# A nanobody interface on an ascidian myelin P2-like protein

The surface that this nanobody covers on the myelin P2 protein-like target from Ascidiacea consists of a largely nonpolar helical stretch and the loops beside it, one of which carries a phenylalanine next to a lysine. All structures and binding effects described here are computed predictions, not experimental measurements.

Target sequence: MASPLFGKWKLEKSDNFDNYMKAVGVNIALRKMGAVVSSTSEISDVGGNKLRINTQSTFKSADVTFPLGEEFEEHTMDGRVTKTTIVWEGNDKLHQVQKWNDGKRICTLDWIYVDGGMDLRLECDGVVCVRHHSKC

Starting nanobody sequence: QVQLVESGGGLVQPGRSLRLSCAASGYTISNAILAWYRQAPGKQRELVASIITERFIYYADSVKGRFTISRDNGKNTVYLQMNSLKPEDTAVYYCNVDNIQYWGQGTQVTVSS

In silico complex, binder last:
Amino acid sequence: MASPLFGKWKLEKSDNFDNYMKAVGVNIALRKMGAVVSSTSEISDVGGNKLRINTQSTFKSADVTFPLGEEFEEHTMDGRVTKTTIVWEGNDKLHQVQKWNDGKRICTLDWIYVDGGMDLRLECDGVVCVRHHSKC
Amino acid sequence: QVQLVESGGGLVQPGRSLRLSCAASGYTISNAILAWYRQAPGKQRELVASIITERFIYYADSVKGRFTISRDNGKNTVYLQMNSLKPEDTAVYYCNVDNIQYWGQGTQVTVSS
């Protein structure tokens, strides 16, 4: 049927998150908090070629409904305003591209179903972070 | 459009106090990440204090115990109370809202005898 990515995901572990945040430009105070934040993300199909990603965390919450394949304005938890596009790659991966600073800066986020969980792979300026999630 | 206007800087003697204000318009600061940075001549801009959340407040080691960051949501204003000022605190102080998004124009603080 739809995607194994649909459902609720709990963040369990992050690899290289501090270096990724540095590459984005996140200051040390916010990086220190980011290291201890717990979160859940719910990915759902809301019809009309749109998805919803609802992230609840001990820092901030984000509830975003967006059209697949169409650029939209995203307000990130770290304070950026980006022009963002999200597309399917197969039925088990969402590819997200964030552009900001007048298109001069680009980050990518891949939401990847893996057997037993979901990996969120973040990349900015060649710095890669993987945030591992379990189904909840 | 978002504007951040710093005020409260000036020339003061060592040991004295100043209170900086940053009034925001066009943007509500009540849930924003708030920060004060400073830049001394010939130095890189450094983070002085930040409210990440109500329960997560950061101070640089050089100002800890002397400076206090706060906000007044009703006035949409962020403050930096600076006590026991030292010549090393001389800098242009900048207000920052939402980490990397919005910046003020700065206010000069000079601590000199």
């Amino acid at each position: 049927m739809a995607s194994p990515l649909f459902g609720k995901w709990k963040l369990e572990k992050s690899d290289n998150f501090d270096n990724y945040m540095k590459a984005v430009g996140v200051n040390i105070a916010l990086r220190k908090m980011g290291a201890v934040v717990s979160s859940t993300s719910e990915i759902s199909d809301v019809g009309g070629n749109k998805l919803r990603i609802n992230t609840q965390s001990t820092f901030k919450s984000a509830d975003v409904t967006f059209p697949l394949g169409e650029e939209f304005e995203e307000h990130t938890m770290d304070g950026r305003v980006t022009k963002t596009t999200i597309v399917w790659e197969g039925n088990d991966k969402l590819h997200q591209v964030q552009k900001w600073n007048d298109g001069k800066r680009i980050c990518t986020l891949d939401w990847i179903y893996v057997d037993g969980g979901m990996d969120l792979r973040l990349e900015c300026d060649g710095v890669v972070c993987v945030r591992h999630h379990s189904k909840c | 459009q978002v504007q951040l206007v710093e005020s409260g800087g000036g020339l003061v003697q060592p040991g004295r106090s100043l209170r900086l204000s940053c009034a925001a318009s066009g943007y509500t600061i009540s849930n924003a990440i708030l920060a004060w940075y400073r830049q001394a001549p010939g130095k890189q801009r450094e983070l002085v204090a930040s409210i990440i959340t109500e329960r997560f407040i950061y101070y640089a080691d050089s100002v800890k115990g002397r400076f206090t960051i706060s906000r007044d949501n009703g006035k949409n204003t962020v403050y930096l109370q600076m006590n026991s000022l030292k010549p090393e605190d001389t800098a242009v102080y900048y207000c920052n809202v939402d980490n990397i998004q919005y910046w003020g124009q700065g206010t000069q603080v000079t601590v000199s005898s």

Residues are numbered sequentially along each chain, without an antibody numbering scheme. Each trial modifies the current lead, initially the starting nanobody.

## CDR1 and CDR2 beside the helix

Trial 1 introduces N31D/I52Y. Binder Asn31 makes a backbone hydrogen bond to target Lys60, while Ile52 rests against the target's Ala29, Leu30, Met33 and Phe59. The pair is predicted to bind better and becomes the current lead. Tyr52 turns toward target Phe59 and Lys60, and Asp31 only grazes that lysine. A ring against these long side chains and an acid near the positive charge could each help.

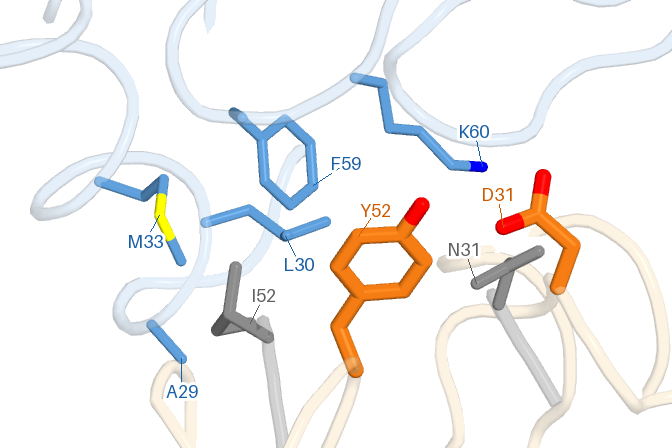
I52Y and N31D near target Met33, Phe59 and Lys60, with old side chains in gray, new ones in orange and target residues in blue. Throughout, dashed lines are the polar contacts of just the one model drawn; the description keeps to bonds found in a majority of the models.

In trial 2, S50D/Y58F alters a binder serine that brushes target Asn27 and Ala29, and a tyrosine lying on target Ile28 and Ala29. The variant underperforms severely in silico, and no reliable complex emerges. Burying a carboxylate beside the nonpolar helix is a plausible cost.

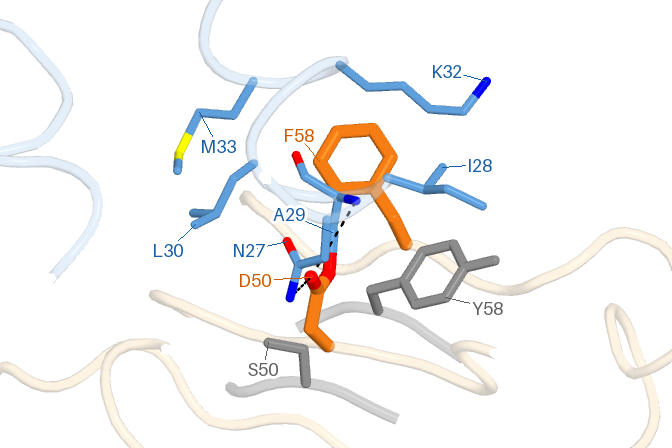
Y58F and S50D beside target Asn27, Ile28 and Ala29.

Trial 3 combines S50R/Y102S, replacing the same serine and a CDR3 tyrosine in marginal contact with target Val81. This is computed to be highly unfavorable. The binder has no dependable placement, perhaps because arginine is too large for the space at position 50.

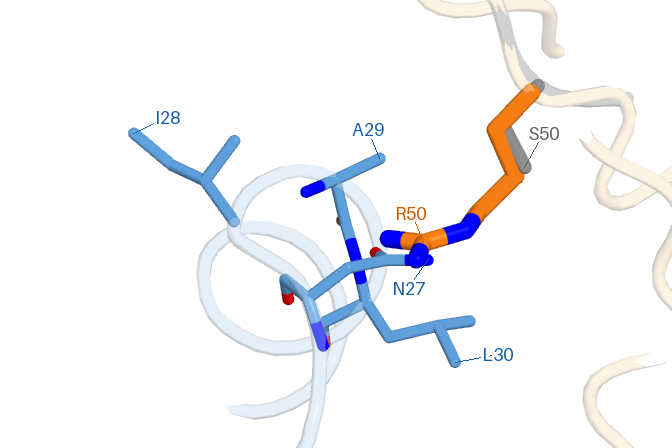
S50R overlaid on the lead's pose, near target Asn27, Ala29 and Leu30.

## CDR3 and the surface around target Gly79

Trial 4, Y52T/D98Y, replaces the binder's ring on target Phe59 and Lys60, together with the aspartate against target Gly79. Predicted binding is far worse, and the pose is unresolved. The pair removes both an aromatic surface and an acid that formed a salt bridge with Lys60 in the starting design.

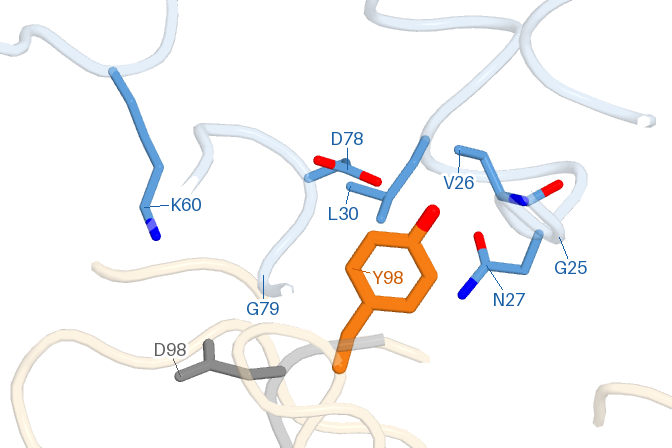
D98Y overlaid on the lead's pose, near target Lys60, Asp78 and Gly79.

D98L/Y102W, in trial 5, changes the two binder residues facing target Gly79 and Val81. It underperforms by a wide margin in silico and yields no trustworthy pose. Losing the acid near target Lys60 may matter, as may the added bulk.

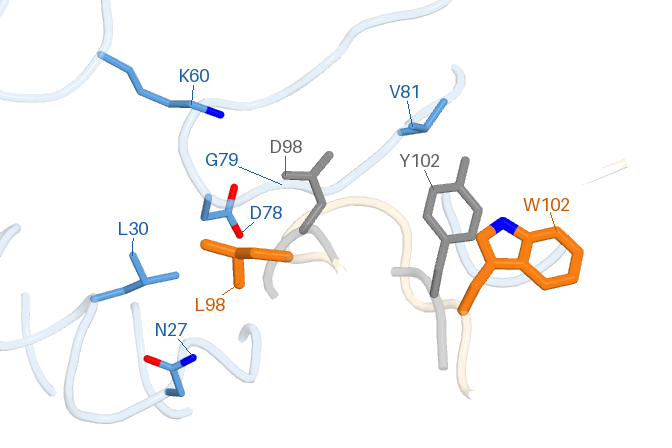
D98L and Y102W overlaid on the lead's pose, near target Lys60, Gly79 and Val81.

Trial 6 makes I33T/D98W, where binder Ile33 covers target Leu30 and Phe59, and Asp98 adjoins target Gly79. The result is computed to be strongly unfavorable, with no settled binding mode. Threonine brings a hydroxyl to a greasy patch, and tryptophan may crowd the Gly79 region.

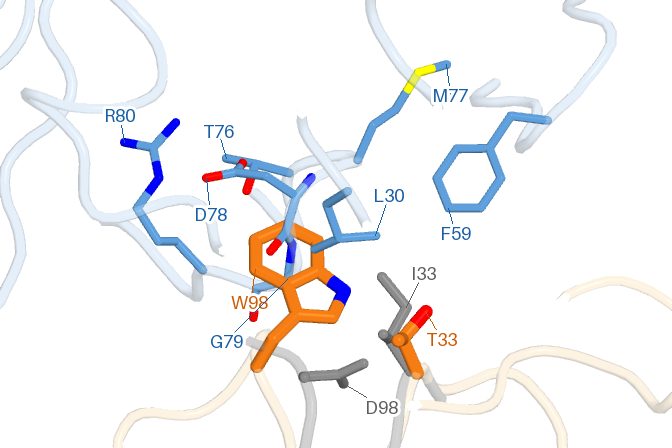
D98W and I33T overlaid on the lead's pose, near target Leu30, Phe59 and Gly79.

Trial 7 revisits those two positions and their contacts with I33L/D98P. This variant is predicted to bind much worse. The nanobody shifts: Leu33 leaves target Phe59 for Ala29, Leu30 and Met33, while Pro98 touches target Ala29 and makes a backbone hydrogen bond to Asn27. Binder Tyr37 loses its own bond to Asn27. All four replacements of Asp98 remove its charge, a possible common cause, although none is tested alone.

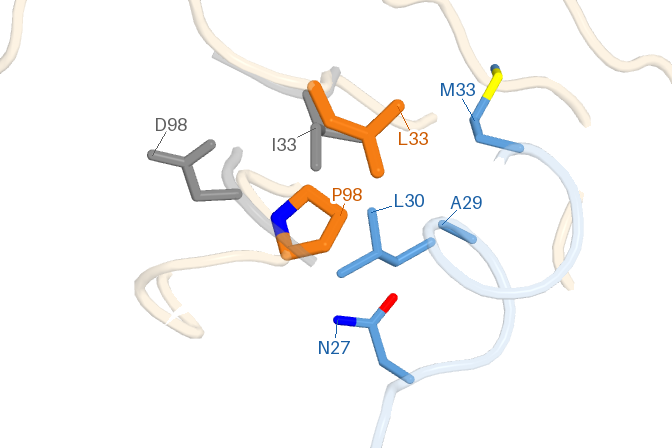
I33L and D98P near target Asn27, Ala29, Leu30 and Met33, with the old binder laid onto the new pose.

## The patch around target Met33 and Phe59

Trial 8 applies I33V/F56M. Binder Ile33 sits on target Leu30 and Phe59, and binder Phe56 on target Met33 and Phe59. The variant outperforms the current lead in silico and replaces it. Val33 keeps both partners, and Met56 meets target Met33 and Thr58. Binder Tyr52 gains contact with target Met33 and a hydrogen bond to the Phe59 backbone, although CDR3 loses several contacts. The slimmer nonpolar side chains may give the tyrosine room to settle.

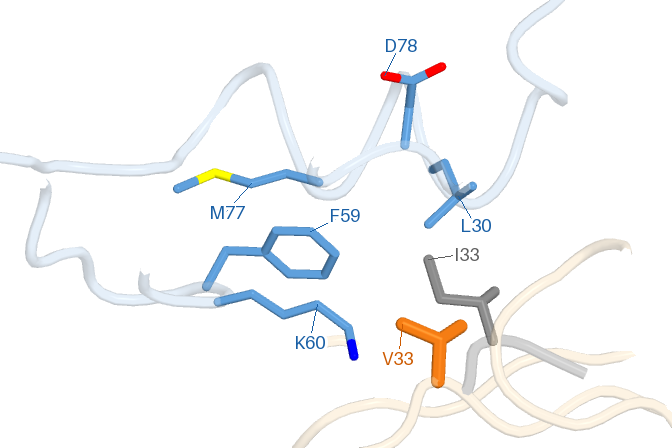
I33V near target Leu30, Phe59 and Lys60.

In trial 9, Y52N/Y58R exchanges that hydrogen-bonded tyrosine and the one spanning target Ile28, Ala29 and Lys32. Binding is predicted to be far worse, with no credible pose. Two rings are lost at once, and arginine may be repelled by Lys32.

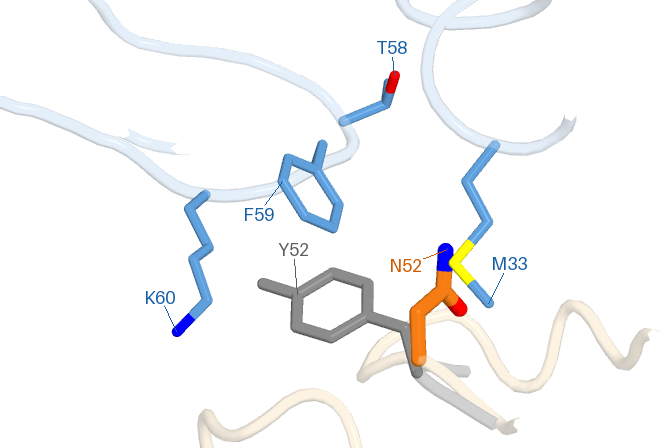
Y52N overlaid on the lead's pose, near target Met33, Phe59 and Lys60.

Trial 10 tests D31E/S50R. Binder Asp31 now has a backbone hydrogen bond to target Lys60, and Ser50 lightly touches target Ala29 and Met33. The pair is computed to be very unfavorable, and the binder cannot be placed with confidence. Arg50 is shared with trial 3, making it a likelier cause than the conservative change to glutamate.

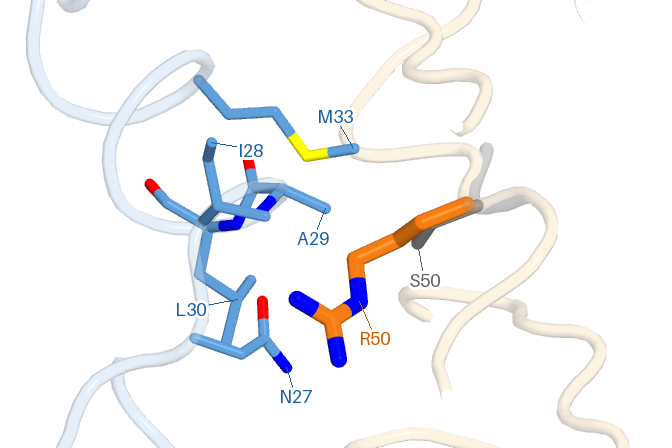
S50R overlaid on the lead's pose, near target Ala29, Leu30 and Met33.

I51F/Y52F follows in trial 11. Binder Ile51 scarcely reaches target Met33, whereas Tyr52 engages Met33, Phe59 and Lys60. The variant underperforms heavily in silico and lacks a reliable pose. Phenylalanine at 52 has no hydroxyl for hydrogen bonding, and extra bulk at 51 could distort CDR2.

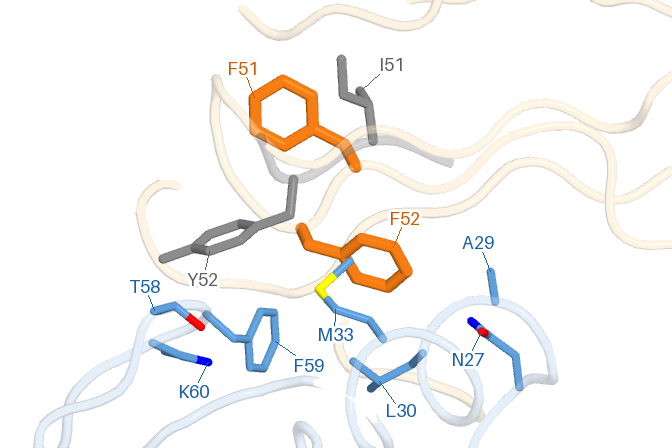
Y52F and I51F near target Met33, Phe59 and Lys60.

Trial 12, Y52L/T53N, changes the same tyrosine and a binder threonine with no persistent target contact. Its predicted binding is much worse. The pose moves, neither new residue holds a steady contact, and binder Tyr58 leaves target Ile28. Leucine apparently cannot anchor the loop as tyrosine does.

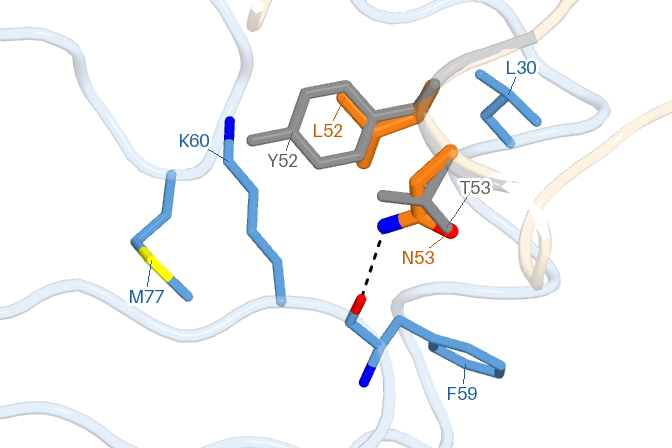
Y52L and T53N near target Leu30, Phe59 and Lys60, with the old binder laid onto the new pose.

Trial 13 makes S50T/I51F at two binder positions that skim the helix, Ser50 at target Ala29 and Met33, and Ile51 at Met33. This is computed to be unfavorable, though less so than trial 12. In a shifted pose, Thr50 grazes target Asn27 and Ala29, while Phe51 has no stable partner. Binder Tyr52 gains a hydrogen bond to the target Met77 backbone, but Val33 loses target Phe59. Added volume in CDR2 may displace the interface.

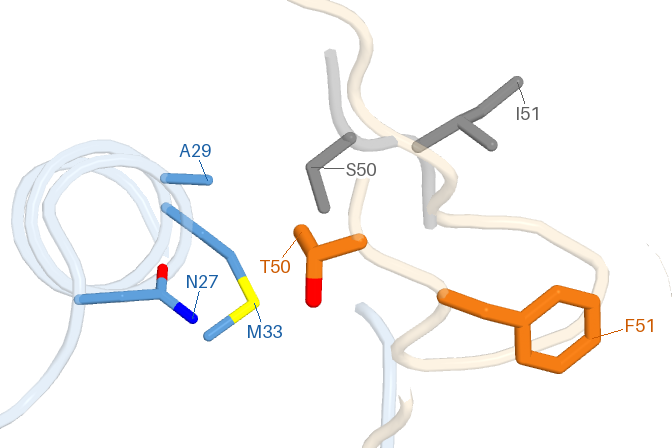
S50T and I51F near target Asn27, Ala29 and Met33.

## The helix face and the adjoining loop

Trial 14 introduces A35F/Y58W. Binder Ala35 makes no lasting target contact, and Tyr58 lies across target Ile28, Ala29 and Lys32. Predicted to bind better, this variant becomes the current lead. Phe35 reaches target Leu30, Trp58 retains the tyrosine's three partners, and binder Val33 adds target Met33. Binder Asn99 gives up Leu30 and a hydrogen bond to the target Asp78 backbone. Fuller nonpolar coverage of the helix probably explains the gain, which cannot be assigned to either substitution alone.

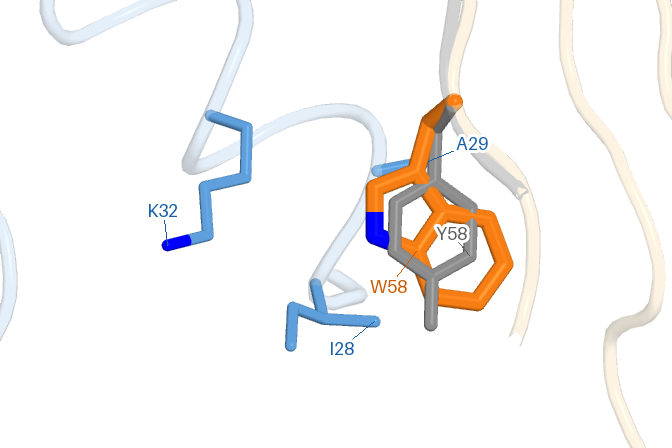
Y58W against target Ile28, Ala29 and Lys32.

In trial 15, Y52L/M56F replaces the binder tyrosine on target Met33, Phe59 and Lys60, and the methionine on target Met33. It underperforms greatly in silico. Phe56 touches target Met33 and Val36, while Leu52 keeps Met33 and Phe59 but loses Lys60 and the backbone hydrogen bond. Nonpolar contact alone seems insufficient at position 52.

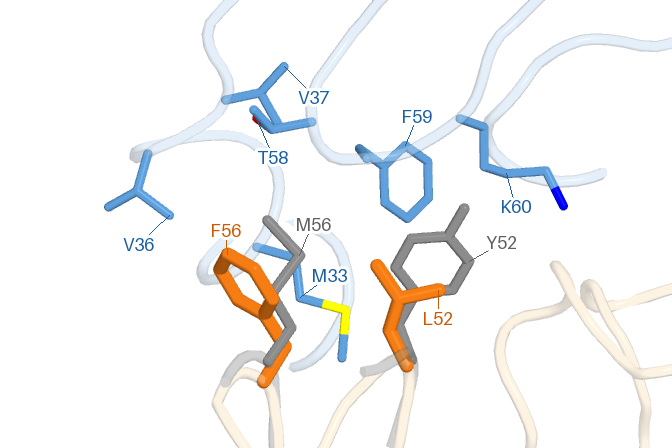
Y52L and M56F near target Met33, Val36, Phe59 and Lys60.

Trial 16 pairs S50N/Y52S, altering the binder serine near target Ala29 and Met33 and the tyrosine bonded to target Phe59. The combination is computed to be deeply unfavorable and produces no convincing pose. Serine has a hydroxyl but lacks tyrosine's reach, and asparagine may fit poorly beside the helix.

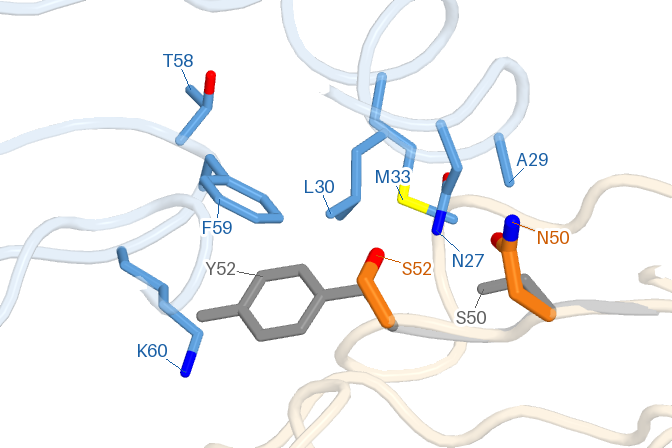
Y52S and S50N overlaid on the lead's pose, near target Ala29, Met33 and Phe59.

Trial 17, Y52R/W58F, changes that tyrosine and the binder tryptophan on target Ile28, Ala29 and Lys32. The variant is predicted to bind far worse. Phe58 keeps all three partners, and Arg52 preserves contact with target Met33 and Phe59, including the backbone hydrogen bond. However, Arg52 does not engage target Lys60, and binder Asp31 loses its bond to it. Charge repulsion or the smaller ring at 58 may be responsible.

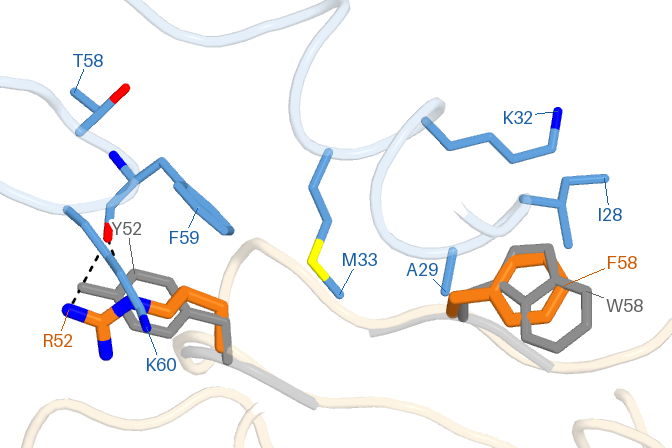
Y52R and W58F near target Ile28, Lys32, Phe59 and Lys60.

## What the target asks of a binder

The best design comes from trial 14 and carries N31D/I33V/A35F/I52Y/F56M/Y58W. It is predicted to bind far better than the starting nanobody, with a confidently modelled interface.

Final nanobody sequence: QVQLVESGGGLVQPGRSLRLSCAASGYTISDAVLFWYRQAPGKQRELVASIYTERMIWYADSVKGRFTISRDNGKNTVYLQMNSLKPEDTAVYYCNVDNIQYWGQGTQVTVSS

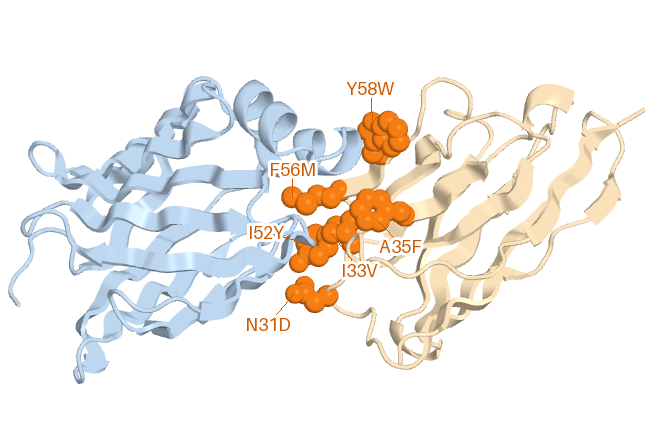
The whole final complex, with the target in pale blue, the binder in pale orange and side chains that differ from the start as orange spheres.

The predictions favor nonpolar coverage of the target helix. Binder Trp58 spans Ile28, Ala29 and Lys32, Phe35 meets Leu30, and Met56 meets Met33. The compact Val33 bridges target Leu30, Met33 and Phe59, while framework Leu47 rests on target Asn27 and Ala29.

At the target's Phe59 and Lys60 loop, they favor tyrosine at binder position 52, which combines aromatic packing with a hydrogen bond to the target backbone. They also favor aspartates near Lys60: Asp98 forms a salt bridge, and Asp31 makes a backbone hydrogen bond.

Because every substitution is tested in a pair, these preferences remain inferences. With that limit, the predictions argue against enlarging or charging binder Ser50, placing a ring at 51, exchanging Asp98 for an uncharged residue, or replacing Tyr52, even with a side chain that keeps some of its contacts.